Client: The target is a ParB N-terminal domain-containing protein from Actinomycetes.

Target sequence: MSQREFFQFLAYRWDVTKAQQIAATLPVHRFDPQPWFGWLNAVALNEEHISTVDLDRPIIAVRLREAEGNAMIIDGWHRIARAQREGVTALPIVVLSEDQEYQVRIFGGDKPGKHGS

Starting binder: DFYEKNKRLLKLVFKFMDGEEMTDEEFEEMIKLLEEVIREMGDEFSEQEKRLYYKFMKVGKESGELKEILKFFMKLNNENQ

Consultant: Every structure and outcome we discuss is a computed prediction; none is measured in an experiment.

Client: The first step is Leu10Ala. The binder's Leu10 rests against target Phe9, Tyr12, Leu64 and Glu66. Does binding survive intact?

Consultant: No, it is predicted to weaken. The alanine, in helix 1, only grazes target Leu10 and Ala67. It is probably too small to fill this largely hydrophobic patch, so the starting design remains the current lead.

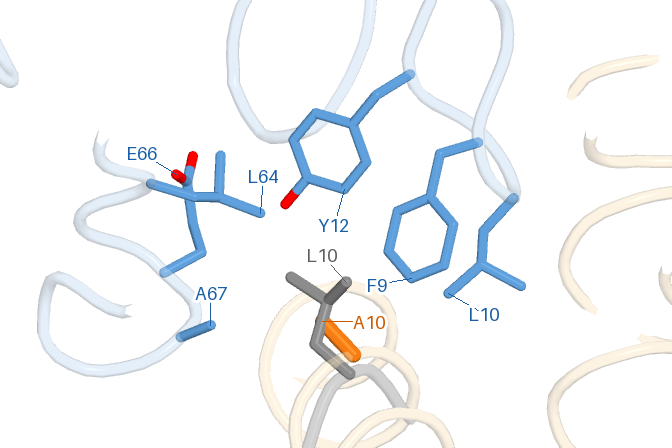
Leu10Ala, with the old side chain gray, the new one orange, and target residues including Phe9, Tyr12 and Leu64 blue. Here and below, any dashes link polar atoms that lie close in one sampled model; a bond that most other predictions lack is treated as absent in the text.

Client: Leu76, on the binder's strand, touches target Phe7 and Val43. Give me a call on Leu76Ile: keep, cut, or indifferent?

Consultant: Indifferent; predicted binding is flat. Isoleucine retains both contacts and reaches target Trp77. Either hydrophobic shape seems to fit, and leucine stays.

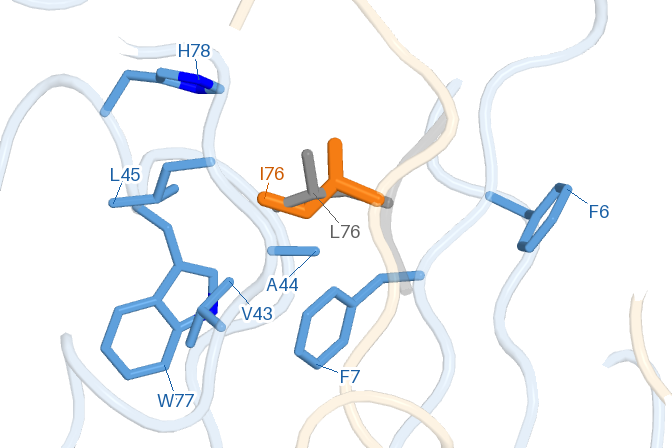
Leu76Ile beside target Phe7, Val43 and Trp77.

Client: Asn80, in the binder's tail, brushes target Glu5, Val53, Arg57 and His78. Does Asn80Gln strengthen the hold?

Consultant: No, modelled binding stays roughly where it was. Glutamine only skims target Glu5 and His78, so its extra length apparently adds little. It is not adopted.

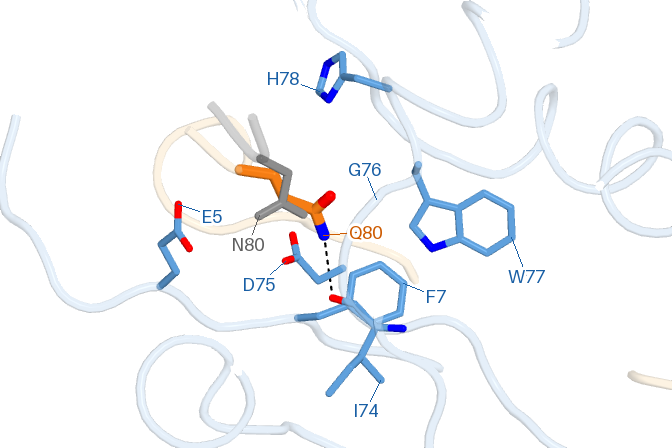
Asn80Gln near target Glu5 and His78.

Client: Does binding survive Asn80Thr, at that same loosely engaged position?

Consultant: Yes, intact, by the prediction. Threonine settles against target Glu5 without a clear benefit, suggesting this position tolerates various polar side chains. Asn80 stays.

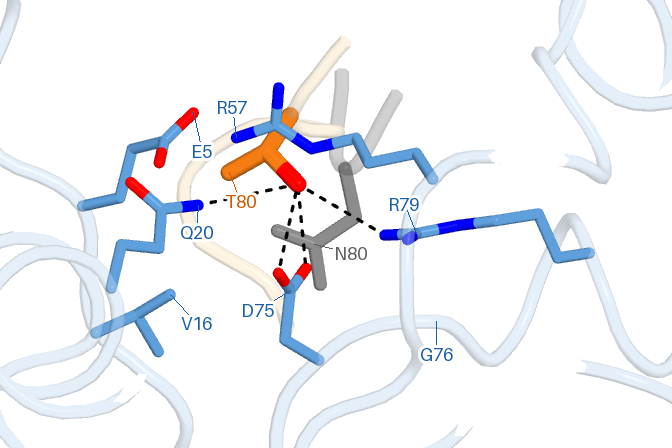
Asn80Thr with target Glu5, Arg57 and Arg79.

Client: In the binder's tail, Glu79 touches target His49, and the Gln81 backbone hydrogen-bonds to target Arg79. Your call on Glu79Asp with Gln81Asn?

Consultant: Keep; predicted binding improves. Asp79 stays against target His49 and hydrogen-bonds to Asn46 and, through its backbone, His78. Asn81 bonds to the backbone of target Ile74, Gly76, Trp77 and His78. The shorter side chains may let the tail lie closer, though neither can be credited alone. Both enter the current lead.

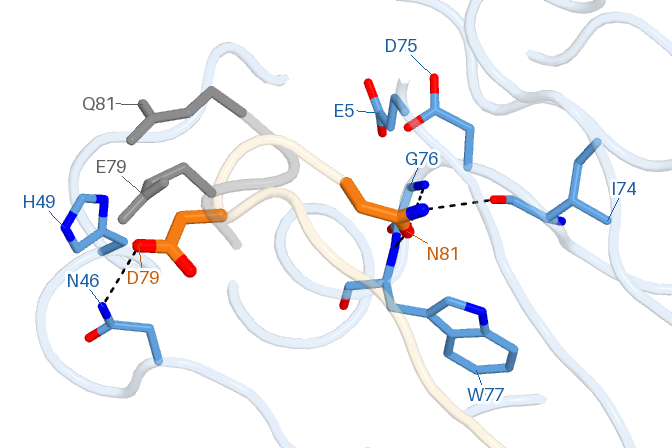
Glu79Asp and Gln81Asn near target Asn46, His49 and Trp77, with the old binder overlaid on the new pose.

Client: Asn77, on the binder's strand, lies against target Glu5 and Phe6 and hydrogen-bonds to the backbone of Arg4 and Phe6. Does Asn77His strengthen the hold?

Consultant: No, computed binding gets weaker. Histidine still touches target Phe6 but makes neither hydrogen bond. Its ring may fit poorly in this space, and the mutation is dropped.

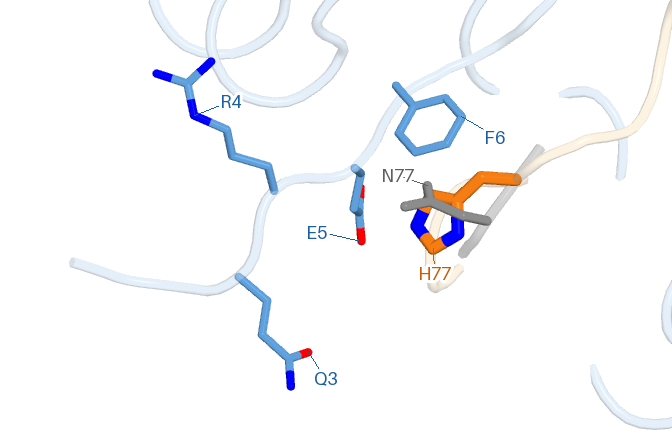
Asn77His beside target Arg4, Glu5 and Phe6.

Client: In binder helix 1, Lys7 touches target Glu66, and Met17 touches target Trp39. Does binding survive Lys7Met with Met17Arg?

Consultant: No, it is expected to weaken, so neither is retained. Met7 still meets target Glu66. Arg17 contacts target Trp36 and Trp39 and hydrogen-bonds to Asn70 and the Ala71 backbone, while binder Asp18 loses its bond to Trp39. Placing a charge among aromatic rings may cost more than the new bonds repay, but Lys7Met could also contribute.

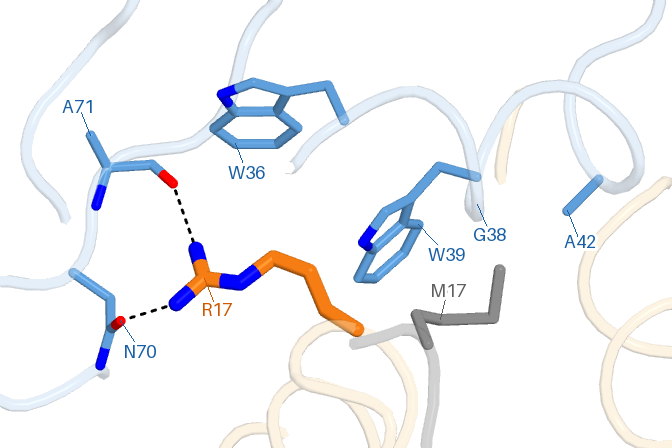
Met17Arg among target Trp36, Trp39, Asn70 and Ala71.

Client: Binder Asn77 bonds to the target backbone at Arg4 and Phe6, and Asn81 does so around target Trp77. Keep, cut, or indifferent on Asn77Glu with Asn81Gln?

Consultant: Cut; predicted binding worsens. Glu77 makes only a backbone bond to target Phe6, Gln81 finds no stable partner, and binder Asp79 lets go of target Asn46. The looser tail is a plausible cause, with either mutation potentially responsible.

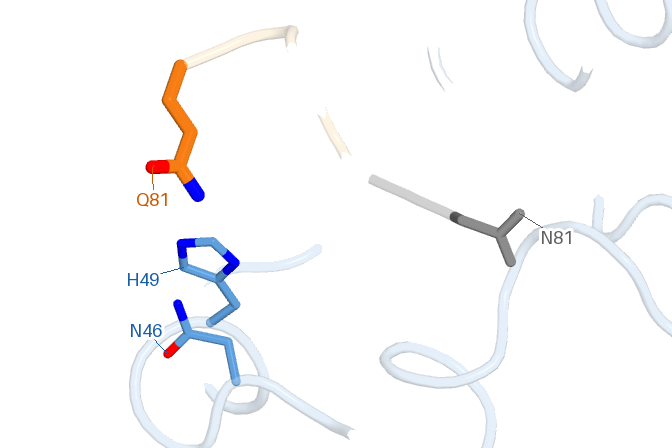
Asn81Gln with target Asn46 and His49, the old binder overlaid on the new pose.

Client: Met74, on the binder's strand, sits among target Phe9, Trp39, Ala42, Val43 and Trp77. Does Met74Ile strengthen the hold?

Consultant: Yes, it strengthens modelled binding. Isoleucine trades target Trp77 for Phe7 and retains the others. Branched at its beta carbon, it favors strand geometry and is less flexible than methionine, which probably suits this hydrophobic pocket. It joins the current lead.

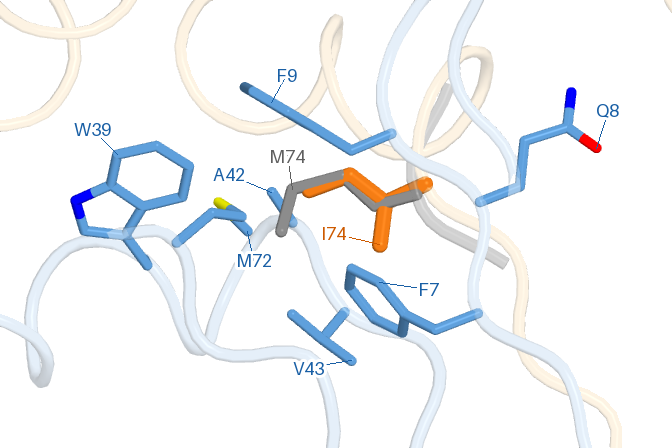
Met74Ile among target Phe7, Phe9, Trp39, Ala42 and Val43.

Client: Binder Ile74 now occupies that pocket, while Lys67 in helix 4 grazes target Gly38 and Ala42. Does binding survive Lys67Arg with Ile74Leu?

Consultant: No, it is predicted to weaken greatly, and both are discarded. Arg67 has no lasting contact, and Leu74 reaches only target Phe9 and Ala42. Leucine's different branching may fill the pocket poorly, although this step doesn't separate the mutations.

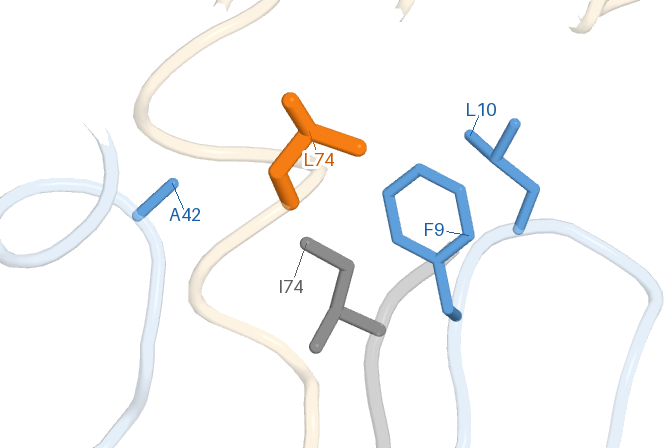
Ile74Leu near target Phe9, Leu10 and Ala42, with the old binder overlaid on the new pose.

Client: What is your call on Lys67Glu alone, replacing that lysine beside target Gly38 and Ala42?

Consultant: Cut; computed binding worsens. Glu67 leans on target Asn41 and Ala42, but binder Glu68 leaves Asn41, and binder Lys7 loses a salt bridge to target Glu68. These scattered changes offer no clear explanation.

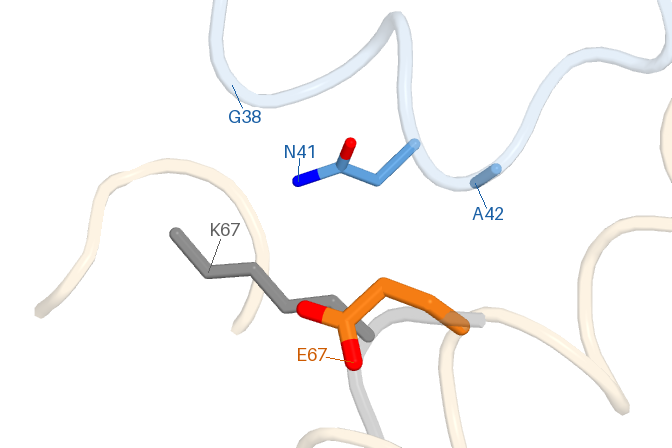
Lys67Glu beside target Gly38, Asn41 and Ala42.

Client: On the binder's strand, Lys75 pairs backbones with target Gln8, and Asn77 bonds to target Arg4 and Phe6. Does Lys75Arg with Asn77Val strengthen the hold?

Consultant: Yes, predicted binding strengthens, and both enter the current lead. The binder shifts position. Arg75 preserves the Gln8 pairing, despite the like charge of target Arg13 nearby. Val77 pairs backbones with target Phe6 and touches both Phe6 and Arg13. Valine's preference for strands may help, but its share can't be separated from arginine's.

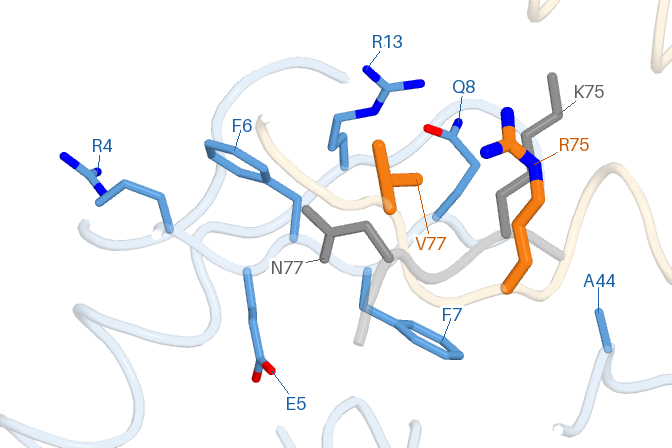
Lys75Arg and Asn77Val alongside target Phe6, Gln8 and Arg13.

Client: Binder Met17 now rests on target Trp39 and Ala42. Does binding survive Met17Leu intact?

Consultant: No, modelled binding weakens sharply, so methionine stays. Leucine holds both contacts and adds target Phe9, but the binder moves, and its Leu10 and Phe14 come away from Phe9. A flexible, unbranched, uncharged side chain here may be what lets the rest of helix 1 seat properly.

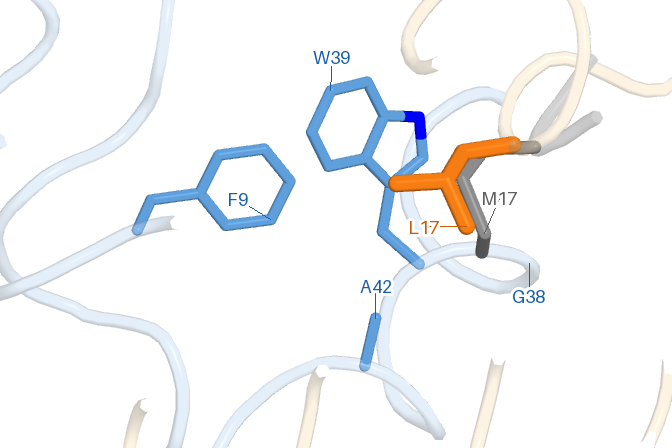
Met17Leu beside target Phe9, Trp39 and Ala42.

Client: Asn6 in binder helix 1 hydrogen-bonds to target Tyr12, and Glu49 in helix 3 forms a salt bridge with target Arg13. Your call on Asn6Met with Glu49Tyr?

Consultant: Cut; predicted binding is far worse. In an altered pose, Met6 meets target Ala11, Gly108 and Gly109, while Tyr49 lies against target Phe9, Leu10 and Ala42. Both original polar links are gone, which suggests that one or both help position the binder.

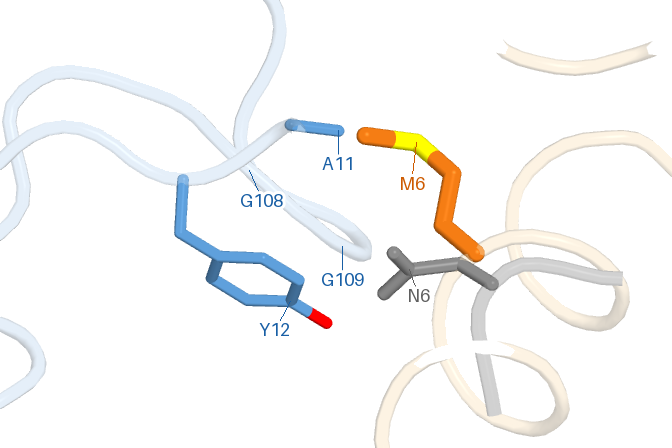
Asn6Met near target Ala11, Tyr12, Gly108 and Gly109.

Client: Phe14 in binder helix 1 nestles against target Phe9, Trp39, Asn70 and Met72, and Leu34 in helix 2 skims target Leu10. Does Phe14Gly with Leu34Arg strengthen the hold?

Consultant: No, binding is predicted to get much weaker, and the pair is dropped. The binder's placement is too uncertain to describe new contacts. Glycine removes the aromatic ring and tends to destabilize helices, while arginine might disturb the binder's own packing.

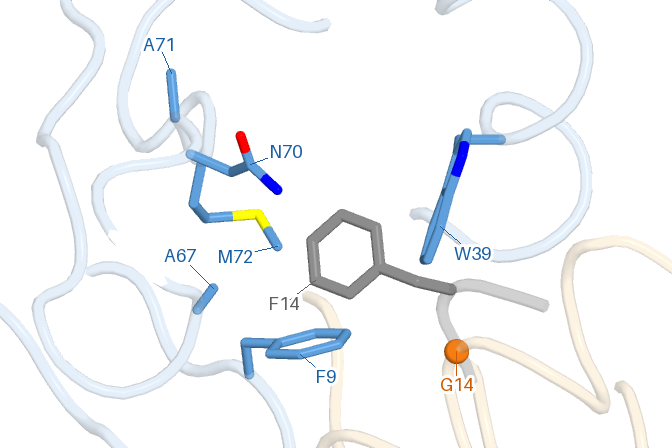
Phe14Gly with target Phe9, Trp39, Asn70 and Met72.

Client: Binder Glu49 pairs with target Arg13, and Leu70 in helix 4 touches target Ala42. Does binding survive Glu49Ala with Leu70Glu?

Consultant: No, computed binding falls steeply, so the current lead stands. The pose changes, and neither new residue holds a stable contact. Losing the salt bridge, putting a charge at a hydrophobic contact, or both could account for it.

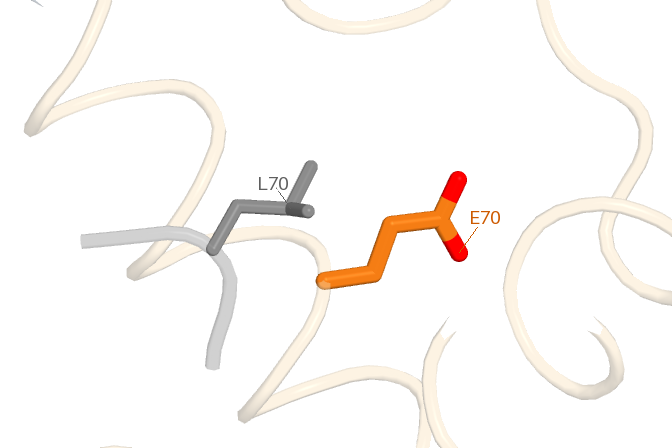
Leu70Glu, with the old binder overlaid on the new pose and no target residue near enough to draw.

Client: Binder Ile74 fills the pocket by target Phe9 and Trp39 and pairs backbones with Ala44, while Val77 touches target Phe6 and Arg13. Keep, cut, or indifferent on Ile74Tyr with Val77Ser?

Consultant: Cut; predicted binding worsens greatly. The binder is displaced, with Tyr74 just brushing target Asn41 and Ser77 lacking a steady partner. Tyrosine may be too bulky for the pocket, and serine offers less hydrophobic surface than valine.

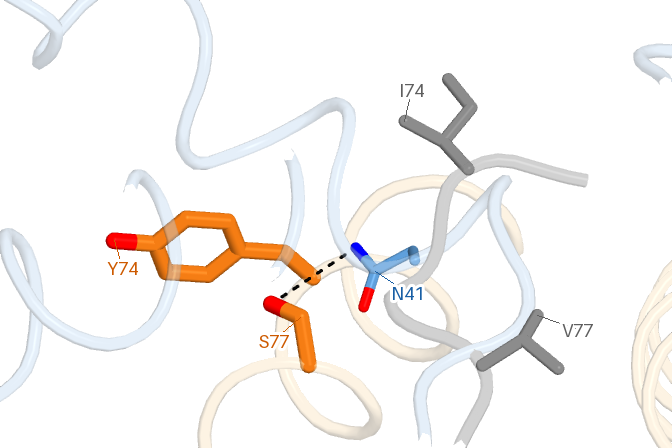
Ile74Tyr and Val77Ser with target Asn41, the old binder overlaid on the new pose.

Client: Binder Ile74 has those same contacts, and Asp79 now lies against target Arg4 and Phe6, pairing backbones with Arg4. Does Ile74Leu with Asp79Met strengthen the hold?

Consultant: No, modelled binding gets far weaker, and neither is kept. In a shifted pose, Leu74 touches only target Ala42, and Met79 moves to target Ala44. Leucine again loses pocket contacts, hinting at a shape mismatch, though both times it comes with another mutation.

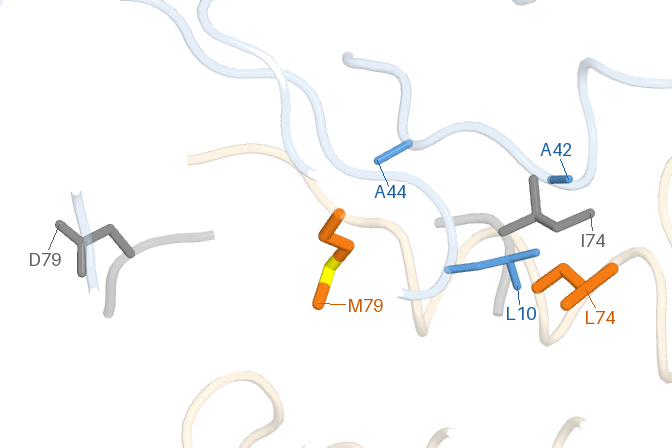
Ile74Leu and Asp79Met near target Leu10, Ala42 and Ala44, with the old binder overlaid on the new pose.

Client: Met41, in binder helix 2, touches target Ala11, Phe107 and Ser117. Does binding survive Met41Tyr?

Consultant: Yes, it is predicted to stay about the same. Tyrosine retains target Ala11 and Phe107 and hydrogen-bonds to the Gly109 backbone. There seems to be room for either large side chain, and methionine stays.

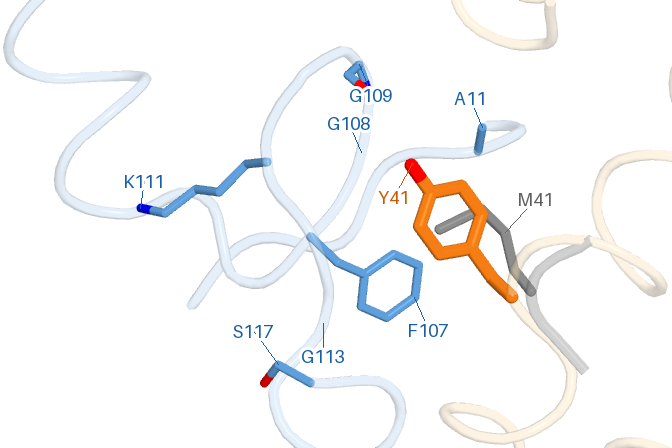
Met41Tyr beside target Ala11, Phe107 and Gly109.

Client: Which design comes out best overall?

Consultant: The one carrying Met74Ile, Lys75Arg, Asn77Val, Glu79Asp and Gln81Asn. It is predicted to bind far better than the start, and its interface is modelled with confidence.

Final binder: DFYEKNKRLLKLVFKFMDGEEMTDEEFEEMIKLLEEVIREMGDEFSEQEKRLYYKFMKVGKESGELKEILKFFIRLVNDNN

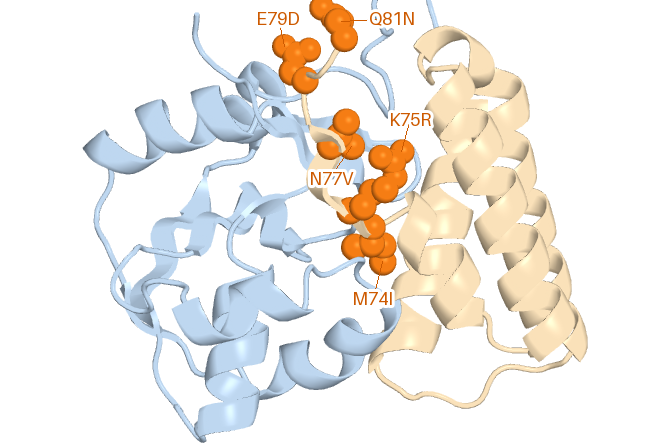
The whole final complex, with the target pale blue, the binder pale orange, and side chains that differ from the start as orange spheres.

Client: What does this target want from a binder?

Consultant: The predictions favor a hydrophobic helix face and a strand that together cover target Phe9 and Trp39. On the binder's helix, that means a substantial aliphatic residue at Leu10, flexible Met17, and probably the ring of Phe14.

On the strand, they favor isoleucine at 74 and the combination of Arg75 and Val77, whose backbones pair with target Gln8 and Phe6. Short polar residues at binder positions 79 and 81 help as a pair, although Asn81 is no longer among the final contacts. Binder Asn6, Glu49 and Leu70 look worth preserving for target Tyr12, Arg13 and Ala42 respectively, on the evidence of paired mutations. Binder positions 41, 76 and 80 tolerate the replacements tried.

The predictions argue against alanine at 10, leucine at 17, glutamate at 67 and histidine at 77, and less directly against leucine or tyrosine at 74. Above all, they favor matching side-chain shape around target Phe9 and Trp39, where even a swap between similar hydrophobic residues can unseat the modelled binder.